Nanobody Mutations on a Hemerythrin-like Domain Protein: Questions and Answers

Target, a hemerythrin-like domain-containing protein from Archangiaceae: MSTPSTPPRYDFYSPIHKGLRRTMSRLLERMGSANFADAAQSSAILGELRVLLEACSHHIKHENTFIHPTIEERLKGASSKTAQEHEGHRKELAELQHQADALQQAPEQARPALAHTLYLSFSRFVGENLAHMAEEEQELMGKLHAHFSDAELMAMEGKILSTIAPDLMMTFMTMMIPAMNRDERAAVLGGMKQAAPPEAFNAVLQVAARPNLDTADWQDLTRKLGVSA
Binder, a nanobody, as the starting design: QVQLVETGGGLVQPGGSLKLSCAASGSLYRPVMVGWYRQAPGKQRELVATMIFYGPSISEDSVKGRFTISRDNAKNTVYLQMNSLKPEDTAVYYCNALAPGDDGKDYWGQGTQVTVSS

Here is the predicted structure of the unmutated complex.
Amino acid sequence: MSTPSTPPRYDFYSPIHKGLRRTMSRLLERMGSANFADAAQSSAILGELRVLLEACSHHIKHENTFIHPTIEERLKGASSKTAQEHEGHRKELAELQHQADALQQAPEQARPALAHTLYLSFSRFVGENLAHMAEEEQELMGKLHAHFSDAELMAMEGKILSTIAPDLMMTFMTMMIPAMNRDERAAVLGGMKQAAPPEAFNAVLQVAARPNLDTADWQDLTRKLGVSA
Amino acid sequence: QVQLVETGGGLVQPGGSLKLSCAASGSLYRPVMVGWYRQAPGKQRELVATMIFYGPSISEDSVKGRFTISRDNAKNTVYLQMNSLKPEDTAVYYCNALAPGDDGKDYWGQGTQVTVSS
Repeated sequence: MSTPSTPPRYDFYSPIHKGLRRTMSRLLERMGSANFADAAQSSAILGELRVLLEACSHHIKHENTFIHPTIEERLKGASSKTAQEHEGHRKELAELQHQADALQQAPEQARPALAHTLYLSFSRFVGENLAHMAEEEQELMGKLHAHFSDAELMAMEGKILSTIAPDLMMTFMTMMIPAMNRDERAAVLGGMKQAAPPEAFNAVLQVAARPNLDTADWQDLTRKLGVSA
Repeated sequence: QVQLVETGGGLVQPGGSLKLSCAASGSLYRPVMVGWYRQAPGKQRELVATMIFYGPSISEDSVKGRFTISRDNAKNTVYLQMNSLKPEDTAVYYCNALAPGDDGKDYWGQGTQVTVSS
């Protein structure tokens, strides 16, 4: 006889963290191989970096505003370490933004040195964030599961979602969907097909999913959703 | 300007069923999350069931298997189907919605009374 297993618990960290991990990792790789003396390559990478930095800033704000205070009501001190790490990350985000601005305005001959400085700063930021996100999912999510029902956890996420403007929501979905597996995509987009306004569902499908999935993944998704490719 | 109006409450015998409705008045953009809460006399308001805009719905353990939240996007209406009602389900039931772009502000209905008694 198998022992009873805990059903999967509601997890609001994993989907966004997979998106951030994928985006950070891919951008770090591209920075390492890019020729920043080339203005077109510089502009493309710095544009993507600014989108990522903005998303990280909002993600930190969401956690500090809606998750940390809520767990502190039931378990004082539970979010202290993560909140302190967020302060360091906010400073790094500001520094990365300043370095990106300086690089974008630099003459061609100065770009390689500035780009190397930015690359090393971003590499450190990525390493620290990968460790931080793993800790949130392994430690803080565990404490949340021990002290909150799944309905309460979903209510916390709902508060966060209610603060997100449409363009930021599209940014997050664009990062998250290609970072999901096929079953996760079908669940999220299938739920949106039923519950969201049709125009919002179609926008996510056409803007966030289609351009960011390879052919096989796109075909799998559209088949499961019952929509035309 | 946005108002949520609950209907469908009433007196019912144990084991009976009721279906609550929550309609939004005004030009409410479809909410990112909707929920039903209840408050029994002398108790704190508690979550009963909730549904998020990408489709998952969850009922609390005390009503799991008996209460189901659903929505009709065309009518901008949220429902709570309550089956196998028990005396301890007696409470005022409130509809809650979170609209996008309101910094997490909740919208609440006035409540509808559900009384389960023989």

Residues are numbered sequentially along each chain shown, so the nanobody numbers follow no antibody scheme. Every structure and effect here is computed, not measured: each effect comes from comparing a prediction model's scores for the interfaces.

In the starting model, the nanobody sits against two neighboring stretches of the target. One is helical, running from about D150 to S162, and offers greasy residues (A151, M154, L161) alongside charged ones (E157, K159). The other, around M192 to P197, is mostly small and nonpolar. Binder CDR2 lies across both: I52, F53 and I58 pack on nonpolar side chains, while Y54 hydrogen-bonds to target Y10 and E157. CDR1 adds R30, V32 and M33. In CDR3, L98 packs on G158 and K159, the backbones of G101 and D102 bond to that of S162, and D106 forms a salt bridge with K159.

Each design below is made from the template, meaning the best design so far, and is compared with it. The first template is the starting design.

1. Q: Tell me plainly whether V32->L helps or harms the nanobody's predicted binding.
A: Neither, really; it is predicted to bind about as well as the template, which stays unchanged. V32, in CDR1, packs on target L161 and S162, and L32 packs on the same two residues. Both side chains are nonpolar and close in size, which probably explains why so little changes.

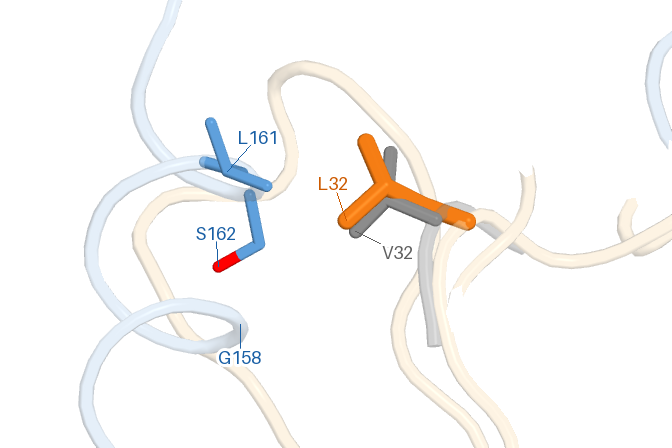
Close-up of V32->L near target residues G158, L161 and S162, with the old side chain gray, the new one orange and the target's residues blue. Here and below, any dashes link polar atoms that lie close in one sampled model; the text follows the consensus of the predictions, so the two can differ.

2. Q: I'm tempted to drop L98->Y from the panel. Would that mean missing a better binder?
A: No, drop it; predicted binding declines, and the template stays. L98, in CDR3, packs on target G158 and K159. Y98 keeps K159 but trades G158 for S162. Elsewhere, M33 loses M154, N73 loses its bond to the backbone of Q194, and the backbone of G104 loses its hydrogen bond to K159. Tyrosine is larger and more polar than leucine, so it may fit less comfortably here.

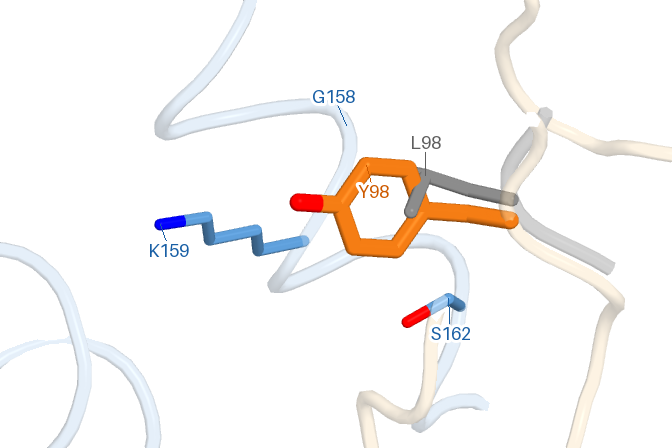
Close-up of L98->Y near target residues G158, K159 and S162.

3. Q: In terms of predicted binding, is the Y54->V variant an improvement or a regression over the template?
A: A regression, and a large one by prediction; the template stays. Y54, in CDR2, hydrogen-bonds to target Y10 and E157. The model cannot place the V54 version with confidence, so its new contacts cannot be read. Valine has neither a hydroxyl nor an aromatic ring, so it cannot replace those hydrogen bonds, a likely part of the loss.

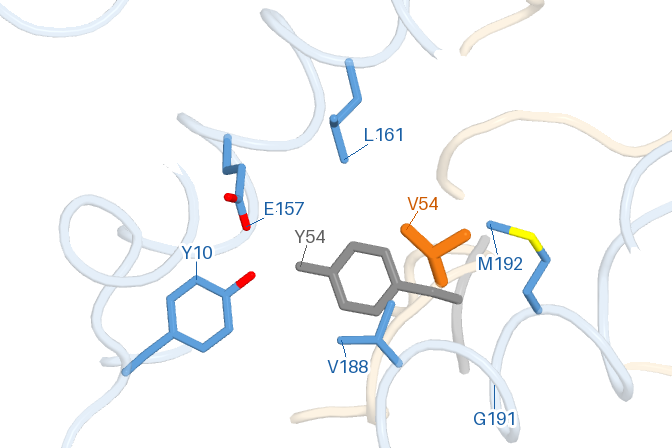
Close-up of Y54->V near target residues Y10, E157, L161, V188, G191 and M192.

4. Q: Is G55->R likely to be harmful to binding?
A: No, likely beneficial: the prediction is better, and this design becomes the template. G55, in CDR2, only grazes target G191. R55 reaches much more, hydrogen-bonding to Y10, packing on Y10 and M154, and forming a salt bridge with E157. Some contacts go: M33 with M154, N73 with the backbone of Q194, and L98 with G158. Placing a positive charge beside the acidic E157 is the likely gain.

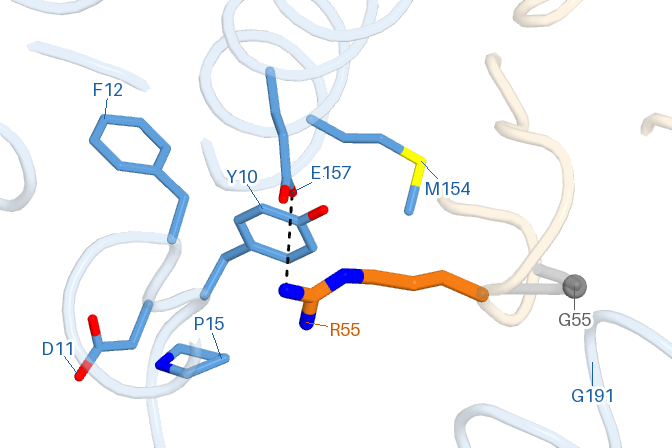
Close-up of G55->R near target residues Y10, D11, F12, P15, M154, E157 and G191.

5. Q: Could Y54->F/L98->Y/G104->L boost the binder's predicted affinity for the target?
A: No, predicted binding likely stays level, and the template stays. In the current template, Y54 hydrogen-bonds to target E157 and packs on L161, V188 and M192; F54 keeps the packing but loses the bond. Y98 still packs on K159 but no longer on S162. L104 packs on target F66 and K159, where G104 made only slight contact. The salt bridge between D106 and K159 disappears, as does I52's contact with L161. New nonpolar packing at L104 may offset some losses, but the three mutations cannot be separated.

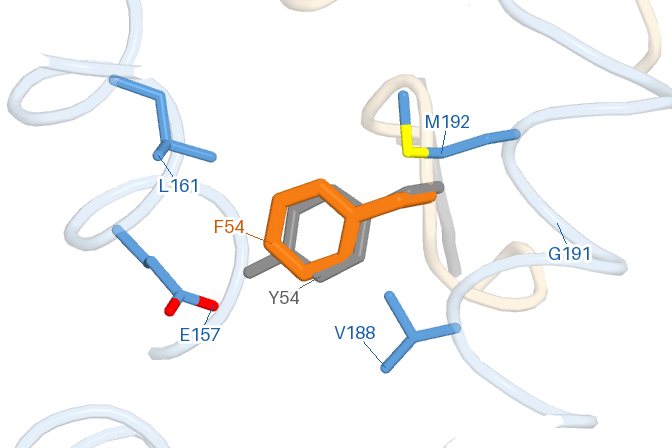
Close-up of Y54->F near target residues E157, L161, V188, G191 and M192.

6. Q: Would I52->V/A99->K/P100->S be a step backward for this binder?
A: No, more like standing still; predicted binding is about the same, and the template stays. I52, in CDR2, packs on target M154 and L161, and so does V52. In CDR3, K99 touches S162 as lightly as A99 did. S100 gains a hydrogen bond to the backbone of I164, where P100 made only slight contact with S162. That extra polar contact brings no visible net gain, and the contacts do not show why.

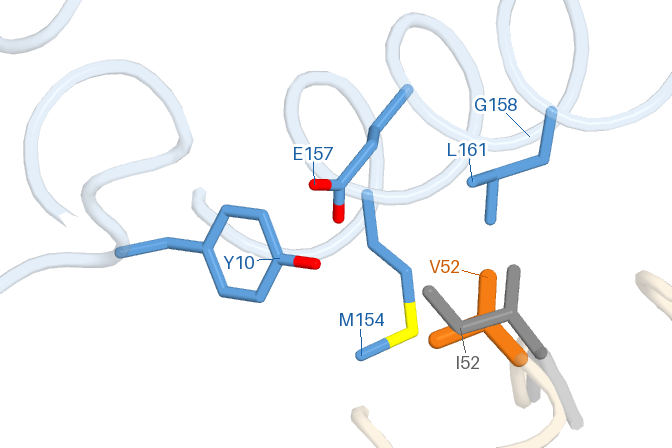
Close-up of I52->V near target residues Y10, M154, E157, G158 and L161.

7. Q: Tell me plainly whether Y54->F, on its own, helps or harms predicted binding.
A: Harms; the prediction is worse, and the template stays. F54 still packs on target L161, V188 and M192, but the hydrogen bond from Y54 to E157 is gone. M33 also loses G158, and L47 loses E152. With the ring's packing intact, the missing hydroxyl is the likeliest cause. The same mutation sat in the level trio of design 5, so its cost may depend on its companions.

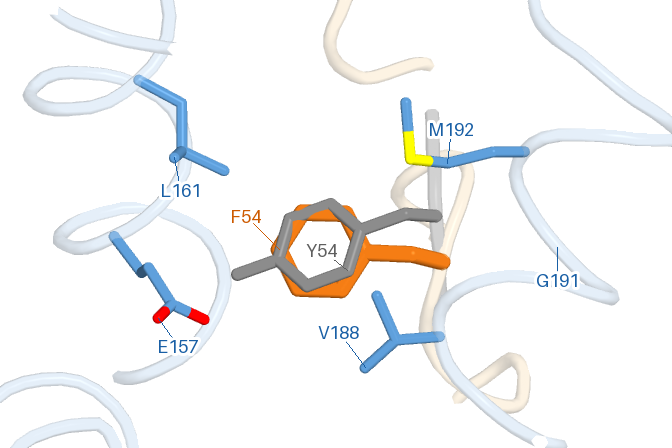
Close-up of Y54->F near target residues E157, L161, V188, G191 and M192.

8. Q: I'm tempted to drop Y54->V/R55->A/G104->K. Would that mean missing a better binder?
A: No, drop it; predicted binding falls sharply, and the template stays. V54 only grazes the nonpolar residues that Y54 packs on, and it loses the bond to target E157. A55 still packs on Y10, but R55's hydrogen bond to Y10, its packing on M154 and its salt bridge with E157 all vanish. K104 has no steady contact, and D106 loses its salt bridge with K159. F53 gains contacts with M192 and A195, evidently not enough. Losing an aromatic ring and a charge pair together is a plausible reason, though the shares cannot be divided.

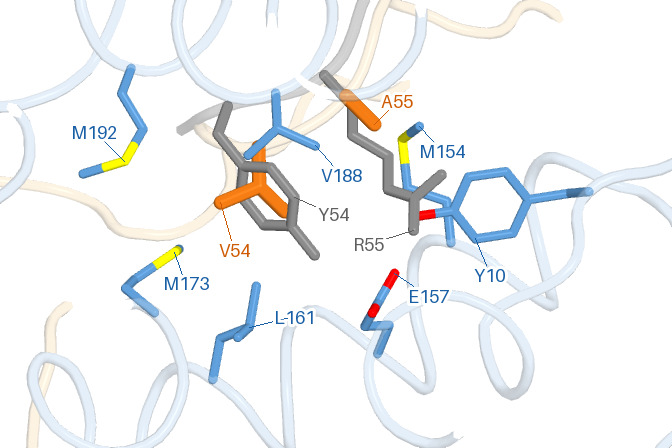
Close-up of Y54->V and R55->A near target residues Y10, M154, E157, L161, M173, V188 and M192.

9. Q: In terms of predicted binding, is the I52->V/D103->N variant an improvement or a regression?
A: A regression by prediction, so the template stays. V52 packs on target M154 and L161 just as I52 does. In CDR3, D103 lightly touches T163, and N103 lightly touches S162 and T163. These contacts do not explain the decline. I52->V was also part of the level design 6, so it is not clearly to blame.

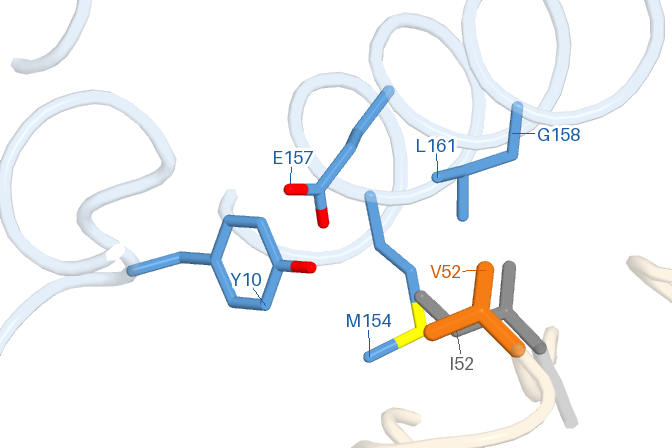
Close-up of I52->V near target residues Y10, M154, E157, G158 and L161.

10. Q: Is Y29->S/A99->R likely to be harmful to binding?
A: No, likely beneficial; the prediction is better, and this design becomes the template. Yet neither mutated residue does much at the interface. Position 29, in CDR1, has no steady target contact before or after, and R99 touches target S162 as lightly as A99 did. Elsewhere, L98 regains packing on G158, the backbone of D103 bonds to that of S162, and L47 loses E152. Those CDR3 gains may contribute, but nothing shows which mutation matters.

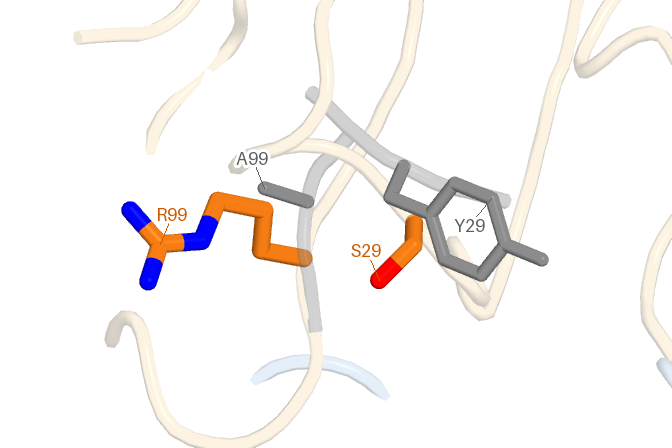
Close-up of A99->R and Y29->S, with no target residue close enough to be drawn.

11. Q: Could P56->I/P100->V boost the binder's predicted affinity?
A: No, it likely reduces binding, and by a large margin; the template stays. I56, in CDR2, grazes target M154 just as P56 did. V100, in CDR3, gains packing on P166, where P100 only brushed S162 and I164. Meanwhile R30 loses P197, F53 loses L161, and R55 loses its hydrogen bond to the backbone of D11. Those scattered losses may be part of the cause, but the blame cannot be split between the two mutations.

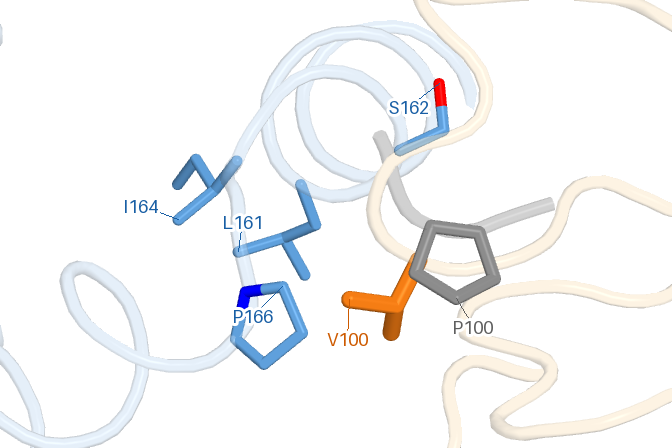
Close-up of P100->V near target residues L161, S162, I164 and P166.

12. Q: Would F53->W be a step backward for this binder?
A: No, more like standing still; predicted binding is about the same, and the template stays. F53, in CDR2, packs on target L161, M169 and M192. W53 packs on A196 and P197 instead, and its backbone bonds to that of M192. Y54 gains M173 but loses its hydrogen bond to E157, and L98 loses G158. Tryptophan's larger ring seems to suit this nonpolar patch, with the gains roughly cancelling the losses.

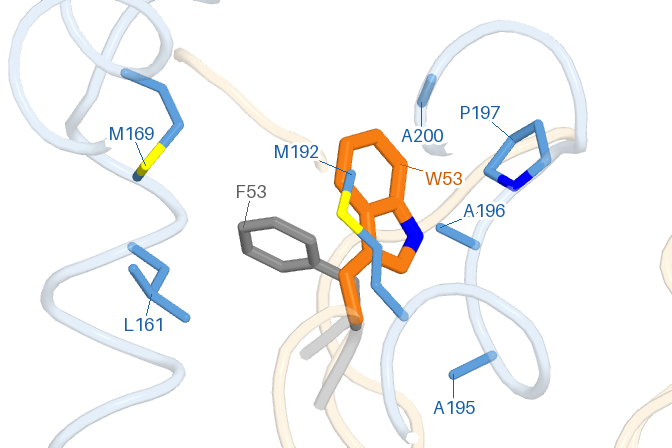
Close-up of F53->W near target residues L161, M169, M192, A195, A196, P197 and A200.

13. Q: Tell me plainly whether I58->M/R99->G helps or harms predicted binding.
A: Harms; the prediction is worse, and the template stays. M58, in CDR2, packs on the same target residues as I58: Y10, D150, A151 and M154. G99 touches S162 as lightly as R99 did. Elsewhere, R71 loses its hydrogen bond to the backbone of A195, and L98 loses G158. The mutated positions themselves offer no explanation, and the pair cannot be separated.

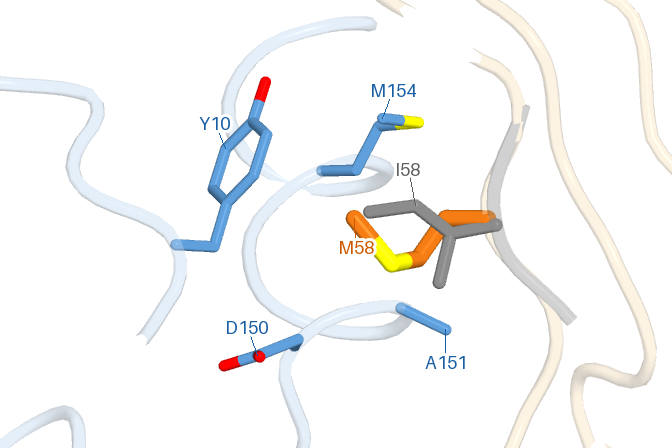
Close-up of I58->M near target residues Y10, D150, A151 and M154.

14. Q: I'm tempted to drop S57->G from the panel. Would that mean missing a better binder?
A: Yes, keep it; it is predicted to bind better, and it becomes the template. Position 57, in CDR2, has no steady target contact with either residue. L47 gains packing on target E152, but R55 loses its salt bridge with E157 and its bond to the backbone of D11, and L98 loses G158. The contacts do not explain the gain; if anything, they point the other way.

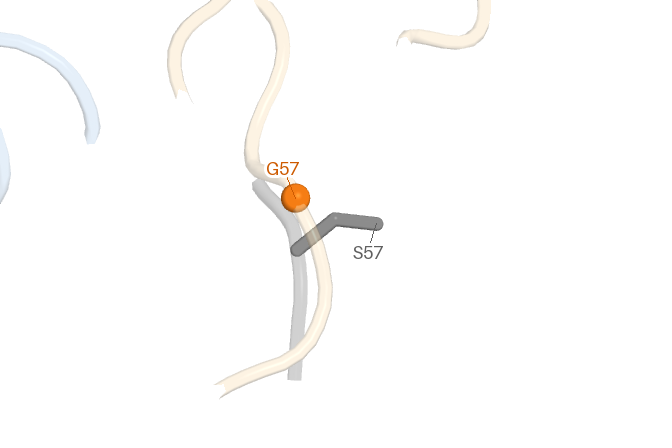
Close-up of S57->G, with no target residue close enough to be drawn.

15. Q: In terms of predicted binding, is the M33->N/F53->W/Y54->F variant an improvement or a regression over the template?
A: An improvement by prediction, and it becomes the template. N33, in CDR1, keeps packing on target G158 but gives up A155. W53 packs on M192, A195, A196 and P197, and its backbone bonds to that of M192. F54 loses the hydrogen bond to E157 but packs on L161, V188 and M192. R30 now packs on A196 and bonds to its backbone, while R55 exchanges its bond to Y10 for one to the backbone of D11. Broader nonpolar packing by W53 may help, but none of the three mutations can be credited alone. Earlier, F53->W by itself was level and Y54->F by itself was worse, each on a different template.

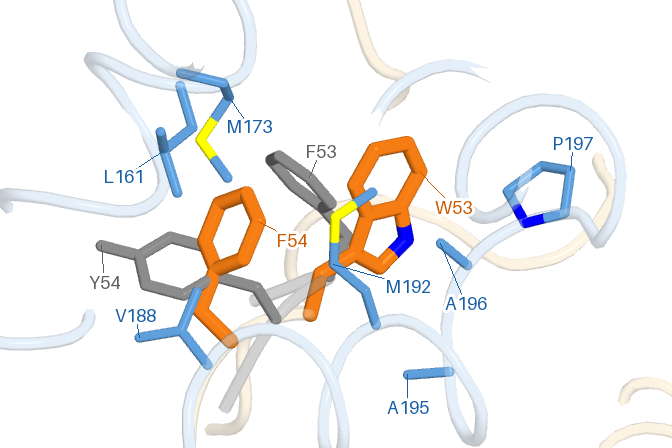
Close-up of F53->W and Y54->F near target residues L161, M173, V188, M192, A195, A196 and P197.

Design 15 is the overall best, predicted to bind far better than the starting design. It carries Y29->S, M33->N, F53->W, Y54->F, G55->R, S57->G and A99->R.

Final sequence: QVQLVETGGGLVQPGGSLKLSCAASGSLSRPVNVGWYRQAPGKQRELVATMIWFRPGISEDSVKGRFTISRDNAKNTVYLQMNSLKPEDTAVYYCNALRPGDDGKDYWGQGTQVTVSS

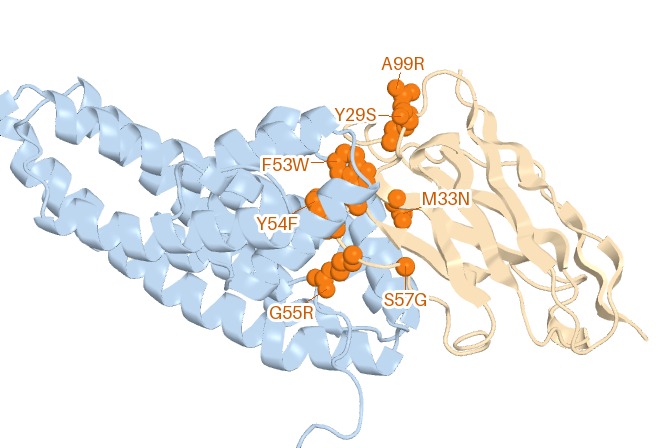
The whole final complex, with the target pale blue, the binder pale orange and the side chains that differ from the start shown as orange spheres.

What does this target want from a binder? The predictions favor a CDR2 that combines nonpolar bulk with one positive charge. Position 54 wants an aromatic ring over L161, V188 and M192: both designs with valine there fell far behind. Whether the ring needs tyrosine's hydroxyl seems to depend on its neighbors. Position 53 accepts phenylalanine or tryptophan, and tryptophan appears in the best design. Arginine at 55 is the clearest single gain, near Y10, M154 and, in some models, E157; the one design that removed it did much worse, though it carried two other mutations.

Positions 52 and 58 pack on nonpolar surface and are best left as isoleucine, since no substitute brought a gain. Position 32 takes valine or leucine equally well. In CDR3, leucine at 98 is the safer choice over tyrosine. D106 pairs with K159 and was never mutated, so its importance is untested; an acidic residue there makes sense against a lysine. Glycine at 104 bonds to the target through its backbone, and neither larger replacement, each tried in company, brought a gain.

The predictions advise against valine at 54 and against replacing P56 and P100 together with isoleucine and valine. They also hold a caution: the gains that came with S29 and R99, and with G57, arose where the mutated residues barely meet the target, so visible contacts are only a partial guide.